Editing a nanobody against a Micrarchaeota adenylyltransferase family protein

The surface this nanobody covers is made of one side of a helix, the strands next to it and a few loops, with greasy and charged side chains lying close together. It belongs to an adenylyltransferase/cytidyltransferase family protein from an unclassified Candidatus Micrarchaeota, and the sequence here may be just one domain. All structures and binding effects below come from computer modelling, not measurement.

Target: MKETLKRLIILEIKEDGISPKTHSSLPENEKKLLFEKNGRFFVKPGERKKIRVVATGGVFDIIHLGHVYTLKMAKELGDLLVVVVASDKHTSGRKKLAHNEDERRQLVESVRHVDLAIIGEENKKKTVGRIKPDVIAFGYDQKPEFEGMAEIVRIESAYKPEVLKSRKILETI

Starting nanobody: QVQLQESGGGLVQAGGSLRLSCAASGNISSRDTMGWYRQAPGKEREFVAAIFGEDDTRYADSVKGRFTISRDNAKNTVYLQMNSLKPEDTAVYYCASLTNGYWGQGTQVTVSS

In silico complex, binder last:
Amino acid sequence: MKETLKRLIILEIKEDGISPKTHSSLPENEKKLLFEKNGRFFVKPGERKKIRVVATGGVFDIIHLGHVYTLKMAKELGDLLVVVVASDKHTSGRKKLAHNEDERRQLVESVRHVDLAIIGEENKKKTVGRIKPDVIAFGYDQKPEFEGMAEIVRIESAYKPEVLKSRKILETI
Amino acid sequence: QVQLQESGGGLVQAGGSLRLSCAASGNISSRDTMGWYRQAPGKEREFVAAIFGEDDTRYADSVKGRFTISRDNAKNTVYLQMNSLKPEDTAVYYCASLTNGYWGQGTQVTVSS
Repeated sequence: MKETLKRLIILEIKEDGISPKTHSSLPENEKKLLFEKNGRFFVKPGERKKIRVVATGGVFDIIHLGHVYTLKMAKELGDLLVVVVASDKHTSGRKKLAHNEDERRQLVESVRHVDLAIIGEENKKKTVGRIKPDVIAFGYDQKPEFEGMAEIVRIESAYKPEVLKSRKILETI
Repeated sequence: QVQLQESGGGLVQAGGSLRLSCAASGNISSRDTMGWYRQAPGKEREFVAAIFGEDDTRYADSVKGRFTISRDNAKNTVYLQMNSLKPEDTAVYYCASLTNGYWGQGTQVTVSS
């Protein structure tokens, strides 16, 4: 039951509402969990609430164990972790990245704790509305947003205590 | 500024119970998300339990059915009731304000066989 709901929620998020084509291919027992709105299909609210959806975001250019730890912490707070990867447009003009947005999305989605990675839209509130998260997790270096749309949590980005000690030593040199 | 102080740790026999308390000072809302984490020697800190708002709770699989997180907003305190304790539960237990990103100093729990 939970796995079916998680898969349907992933489809809903990936397609920004499940398309008629995808819907037509679903078993009848899965179709009963959905409702139609504006020609698209969505998981019924009563069923969706059985799954805690966590969202988090970032650039994720070169993935290291600090990222993996942060994503693990976010996943621990829910049943389904959706990661919003910053688009190339939103990161242009700052620093040259090693990977384009689709490469970064695919790399993040390969991390064991991540259930889905999507590219962030220009309108951040639209992206949040598409995911419908119960929890939004921010790192310490991010400014929390979207108060009132979800529970806001801060997650520590530190990787192991010994790594934190090493960084402190380097900062003092 | 938020300060978190854990108490209630100690030595207990396997099968026993302990109640940890986390007293918060400063600007903590009754709606803040609070959590408990633990760290055994040589291991990474791991999630134990969280409470979102007044009564919405989540638990790690390893403690489900044995541990209960709760809060008393009048006392600005979060609790972890730990029942049916096992030697594997031996760790330093940390309280966290997940909304604010603050952590307590930790309290030692030791479960003997």

Numbering runs sequentially along each chain rather than following an antibody scheme. In the starting model, the nanobody's CDR2 loop sits by the target's R52 and the end of the helix at L77. CDR1 and CDR3 meet the strand carrying the target's V153 and R154, while framework residues Y37 and F47 rest on the target's M73 and E76. Every edit is to the nanobody, and each design is built on and compared with the running best, initially the starting sequence.

What does F52L, an aromatic-to-aliphatic edit in CDR2, do? Result: predicted binding is much weaker. The nanobody's F52 lies against the target's R52, L77 and V135, and with leucine the model no longer places the nanobody reliably. A smaller, branched side chain probably cannot cover that patch as the flat ring does.

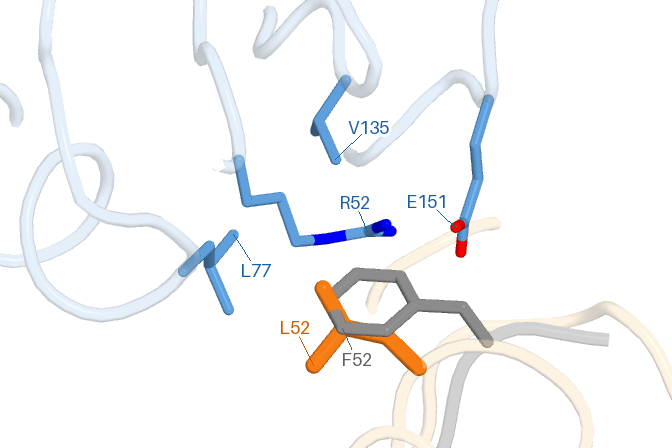
F52L beside the target's R52, L77, V135 and E151, with the old side chain in gray, the new one in orange and target residues in blue. Throughout, dashed lines are the polar contacts of just the one model drawn; the discussion ignores those that don't recur across predictions.

How does R58L/G101R, with one edit in CDR2 and one in CDR3, fare? Result: it underperforms badly in silico. The nanobody's R58 forms a salt bridge with the target's D79 and hydrogen bonds to the backbone of E76 and G78, none of which a leucine side chain can do. G101 makes a backbone hydrogen bond to the target's Y140. The variant has no dependable pose, and either edit could be responsible.

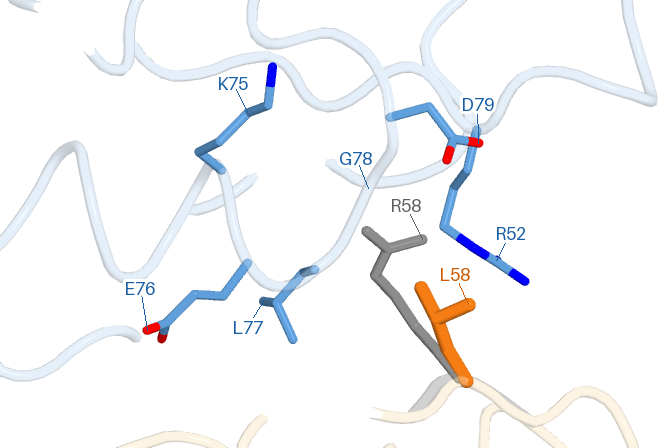
R58L overlaid on the earlier pose, near the target's R52, E76, L77, G78 and D79.

What about F52Y, which adds a hydroxyl to the ring? Result: predicted binding is far weaker, and the model cannot settle on a binding position. The hydroxyl may crowd the target's L77 and V135, or be buried without a hydrogen-bonding partner.

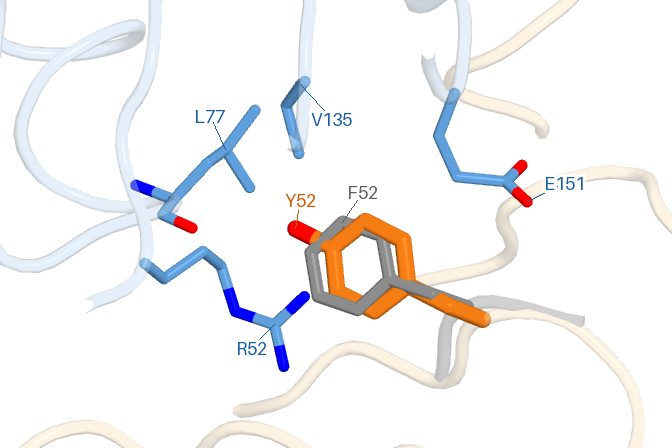
F52Y overlaid on the earlier pose, with the target's R52, L77, V135 and E151.

Where does R31P/G101A, in CDR1 and CDR3, land? Result: it underperforms the running best in silico. R31 only grazes the target's E151, and proline makes no lasting contact. A101 gives up glycine's backbone hydrogen bond and merely brushes the target's Y140, R154 and E156. Losing that bond with little packing in return could explain the drop, but so could a stiffened CDR1.

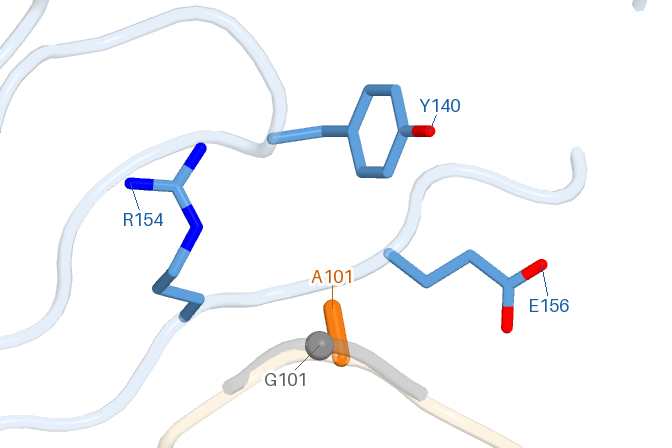
G101A with the target's Y140, R154 and E156.

How does F52I, with its beta-branched side chain, compare? Result: much weaker predicted binding. Isoleucine touches the target's R52, L77 and E151, but not V135. Being hydrophobic is apparently not enough here, and shape seems to matter too.

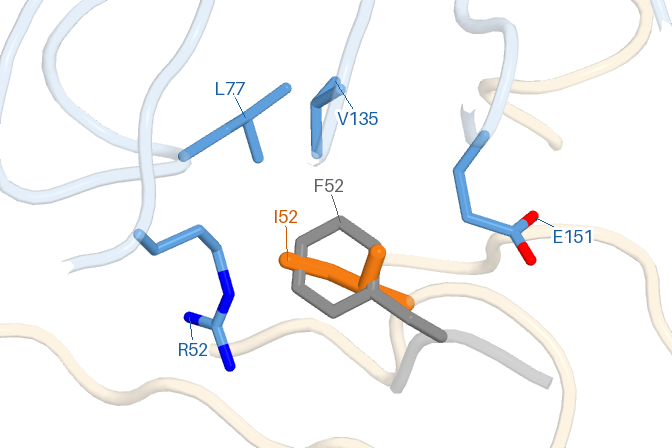
F52I among the target's R52, L77, V135 and E151.

What happens when G101E puts an acid in CDR3? Result: the design falls far behind in silico. In place of glycine's hydrogen bond to the target's Y140, there is no trustworthy pose to inspect. The carboxylate may be costly to bury, or may be repelled by the target's nearby E156.

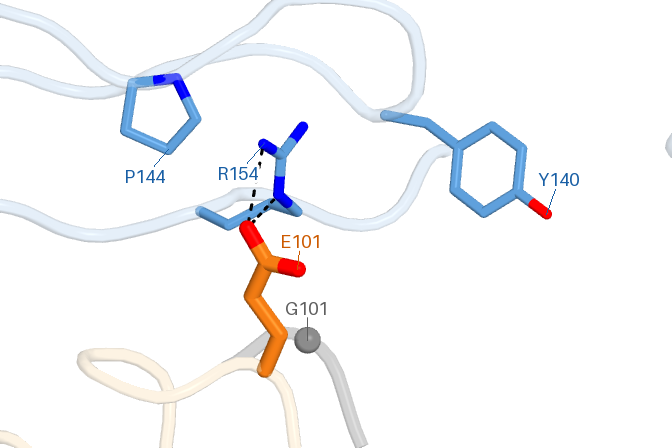
G101E near the target's Y140, P144 and R154.

What comes of F52M/R58Y, both in CDR2? Result: predicted binding weakens sharply. The design removes both the ring that lies on the target's L77 and V135 and the charge that pairs with D79, and its placement becomes uncertain. Flexible methionine and neutral tyrosine are plausibly poor substitutes, though their effects cannot be separated.

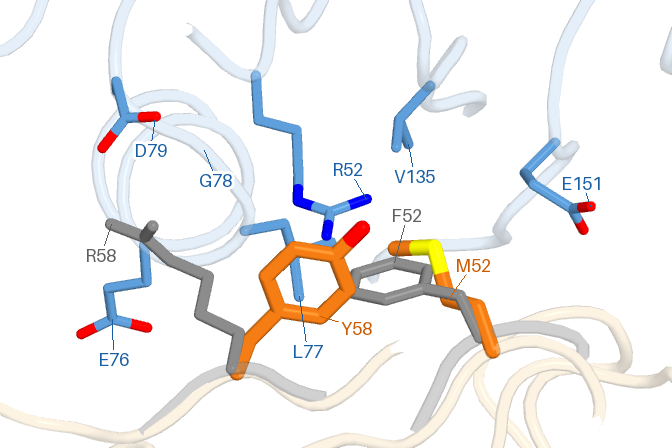
F52M/R58Y overlaid on the earlier pose, with the target's R52, E76, L77, D79 and V135.

What does R31K, trading one positive residue for another in CDR1, bring? Result: it outperforms the starting sequence in silico and becomes the running best. Like arginine, lysine makes only glancing contact with the target's E151, so the contacts do not explain the gain.

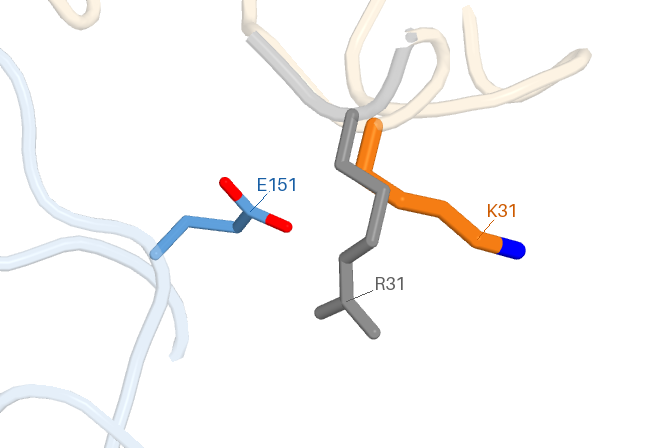
R31K next to the target's E151.

And G53K, which gives a CDR2 glycine a long side chain? Result: predicted binding is stronger, and the edit is carried forward with R31K. Glycine had no consistent contact, whereas K53 lies against the target's E151 and makes a backbone hydrogen bond to it. The neighbouring F52 now reaches E151 as well. Lysine's charge suits an acidic neighbour, but no salt bridge appears, so the benefit may come from seating the loop more closely.

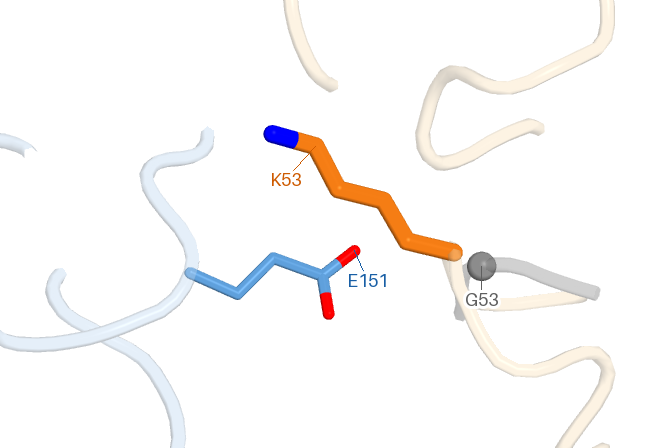
G53K and the target's E151.

How does F52Y/L98V, spanning CDR2 and CDR3, perform? Result: it underperforms by a wide margin in silico, with no convincing pose. In the running best, L98 rests on the target's V153 and shares a backbone hydrogen bond with R154. Valine might reach less well, but F52Y alone already caused a large drop, so this says little about L98V.

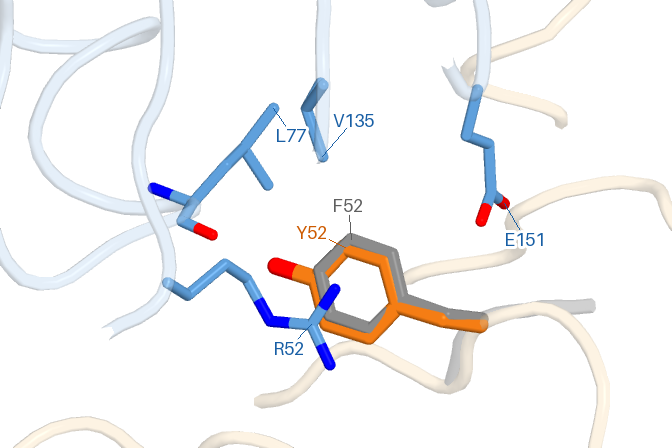
F52Y overlaid on the earlier pose, beside the target's R52, L77, V135 and E151.

What is the effect of N100K in CDR3? Result: predicted binding is essentially unchanged, and the edit is not kept. Asparagine and lysine both just skim the target's R154, which suggests that this side chain sits at the margin of the interface.

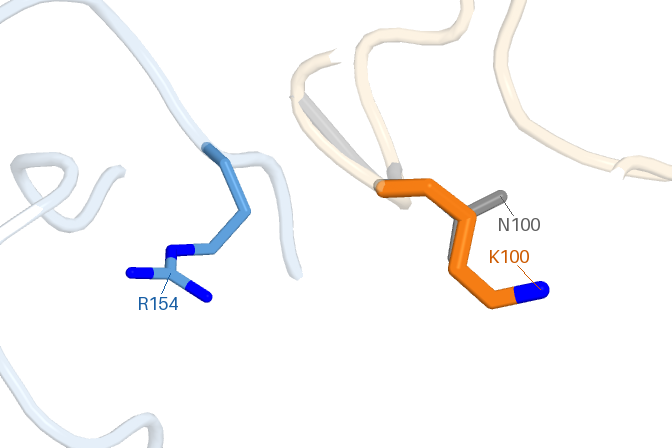
N100K beside the target's R154.

What about N100S/G101W, at adjacent CDR3 positions? Result: it outperforms the running best in silico and takes its place. S100 has no persistent contact, while W101 spreads across the target's M73, Y140, R154, I155 and E156. The hydrogen bonds from the nanobody's G101 and W103 to the target's Y140 are gone. A broad ring may bury enough surface to repay that loss, as alanine and glutamate presumably could not. Tryptophan is the likelier contributor, although neither edit is tested alone.

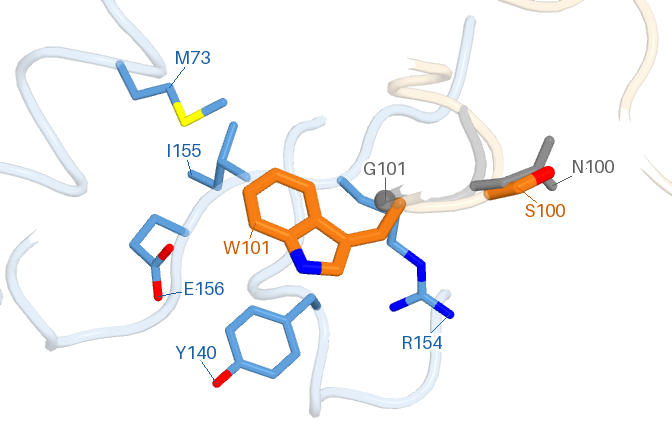
N100S/G101W with the target's M73, Y140, R154, I155 and E156.

How does F52W, a larger ring in CDR2, do? Result: predicted binding is much weaker. Tryptophan touches the same target residues as phenylalanine, but the nanobody's K53 loses its hold on the target's E151, and L98 comes away from the target's L77, which it touches in the running best. The nanobody's T99 gains a backbone hydrogen bond to the target's R154. The extra bulk seems to push other contacts out of place.

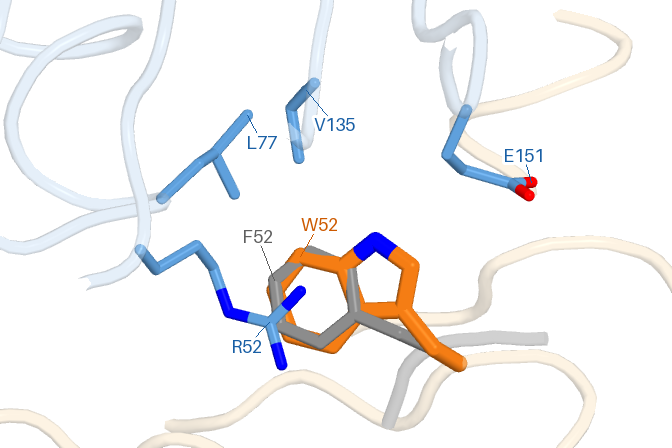
F52W against the target's R52, L77, V135 and E151.

What does D56E, lengthening an acid in CDR2, change? Result: the design is about level in silico, so D56 stays. Glutamate keeps the salt bridge with the target's R52 and adds some packing against it. Charge appears to count for more than length.

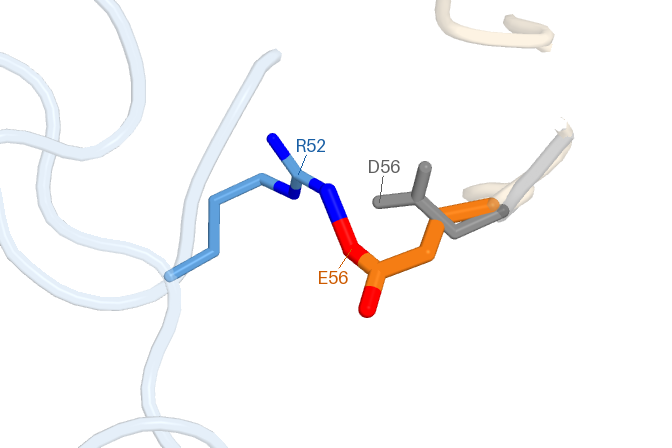
D56E facing the target's R52.

Where does D56L/L98I, in CDR2 and CDR3, come out? Result: far weaker predicted binding, with the nanobody's position left unresolved. L56 cannot form the salt bridge to the target's R52. Isoleucine branches next to the backbone, which could disturb the way L98 meets the target's L77 and bonds to R154. The blame cannot be assigned to just one edit.

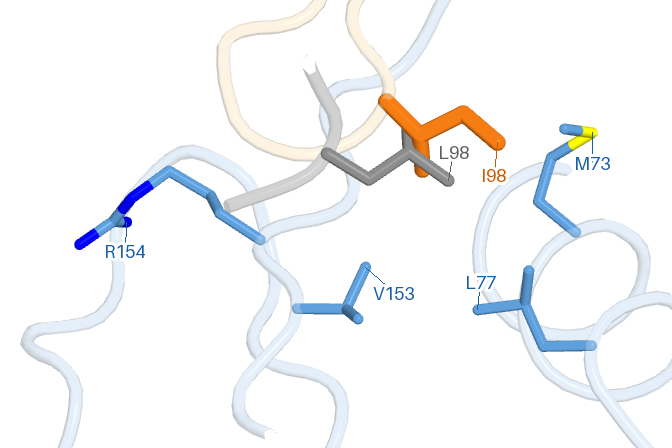
L98I near the target's M73, L77, V153 and R154.

The best design overall is R31K/G53K/N100S/G101W. Its predicted binding is much stronger than that of the starting nanobody, and its interface is modelled with confidence.

Final nanobody: QVQLQESGGGLVQAGGSLRLSCAASGNISSKDTMGWYRQAPGKEREFVAAIFKEDDTRYADSVKGRFTISRDNAKNTVYLQMNSLKPEDTAVYYCASLTSWYWGQGTQVTVSS

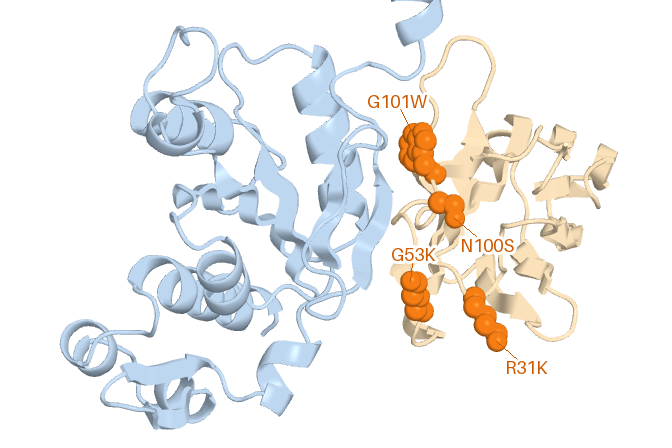
The final complex, with the target in pale blue, the nanobody in pale orange and the side chains that differ from the start as orange spheres.

For this target, the predictions favor phenylalanine at nanobody position 52, over the target's R52, L77, V135 and E151. Leucine, isoleucine, tyrosine and tryptophan each do much worse there in silico. Around it, they favor lysine at 53 against the target's E151 and either acid at 56 for the target's R52. Lysine is also preferred to arginine at 31, for reasons that are unclear.

In CDR3, the predictions favor tryptophan at 101, paired with serine at 100, to cover the surface between the target's M73, Y140 and I155. Glutamate at 101 is best avoided. Arginine at 58, which ties the end of the helix to the target's D79, and leucine at 98, on the target's L77 and R154, look worth keeping, although both were only changed alongside other edits. The nanobody's T33, Y37 and F47 complete the modelled interface and remain untested.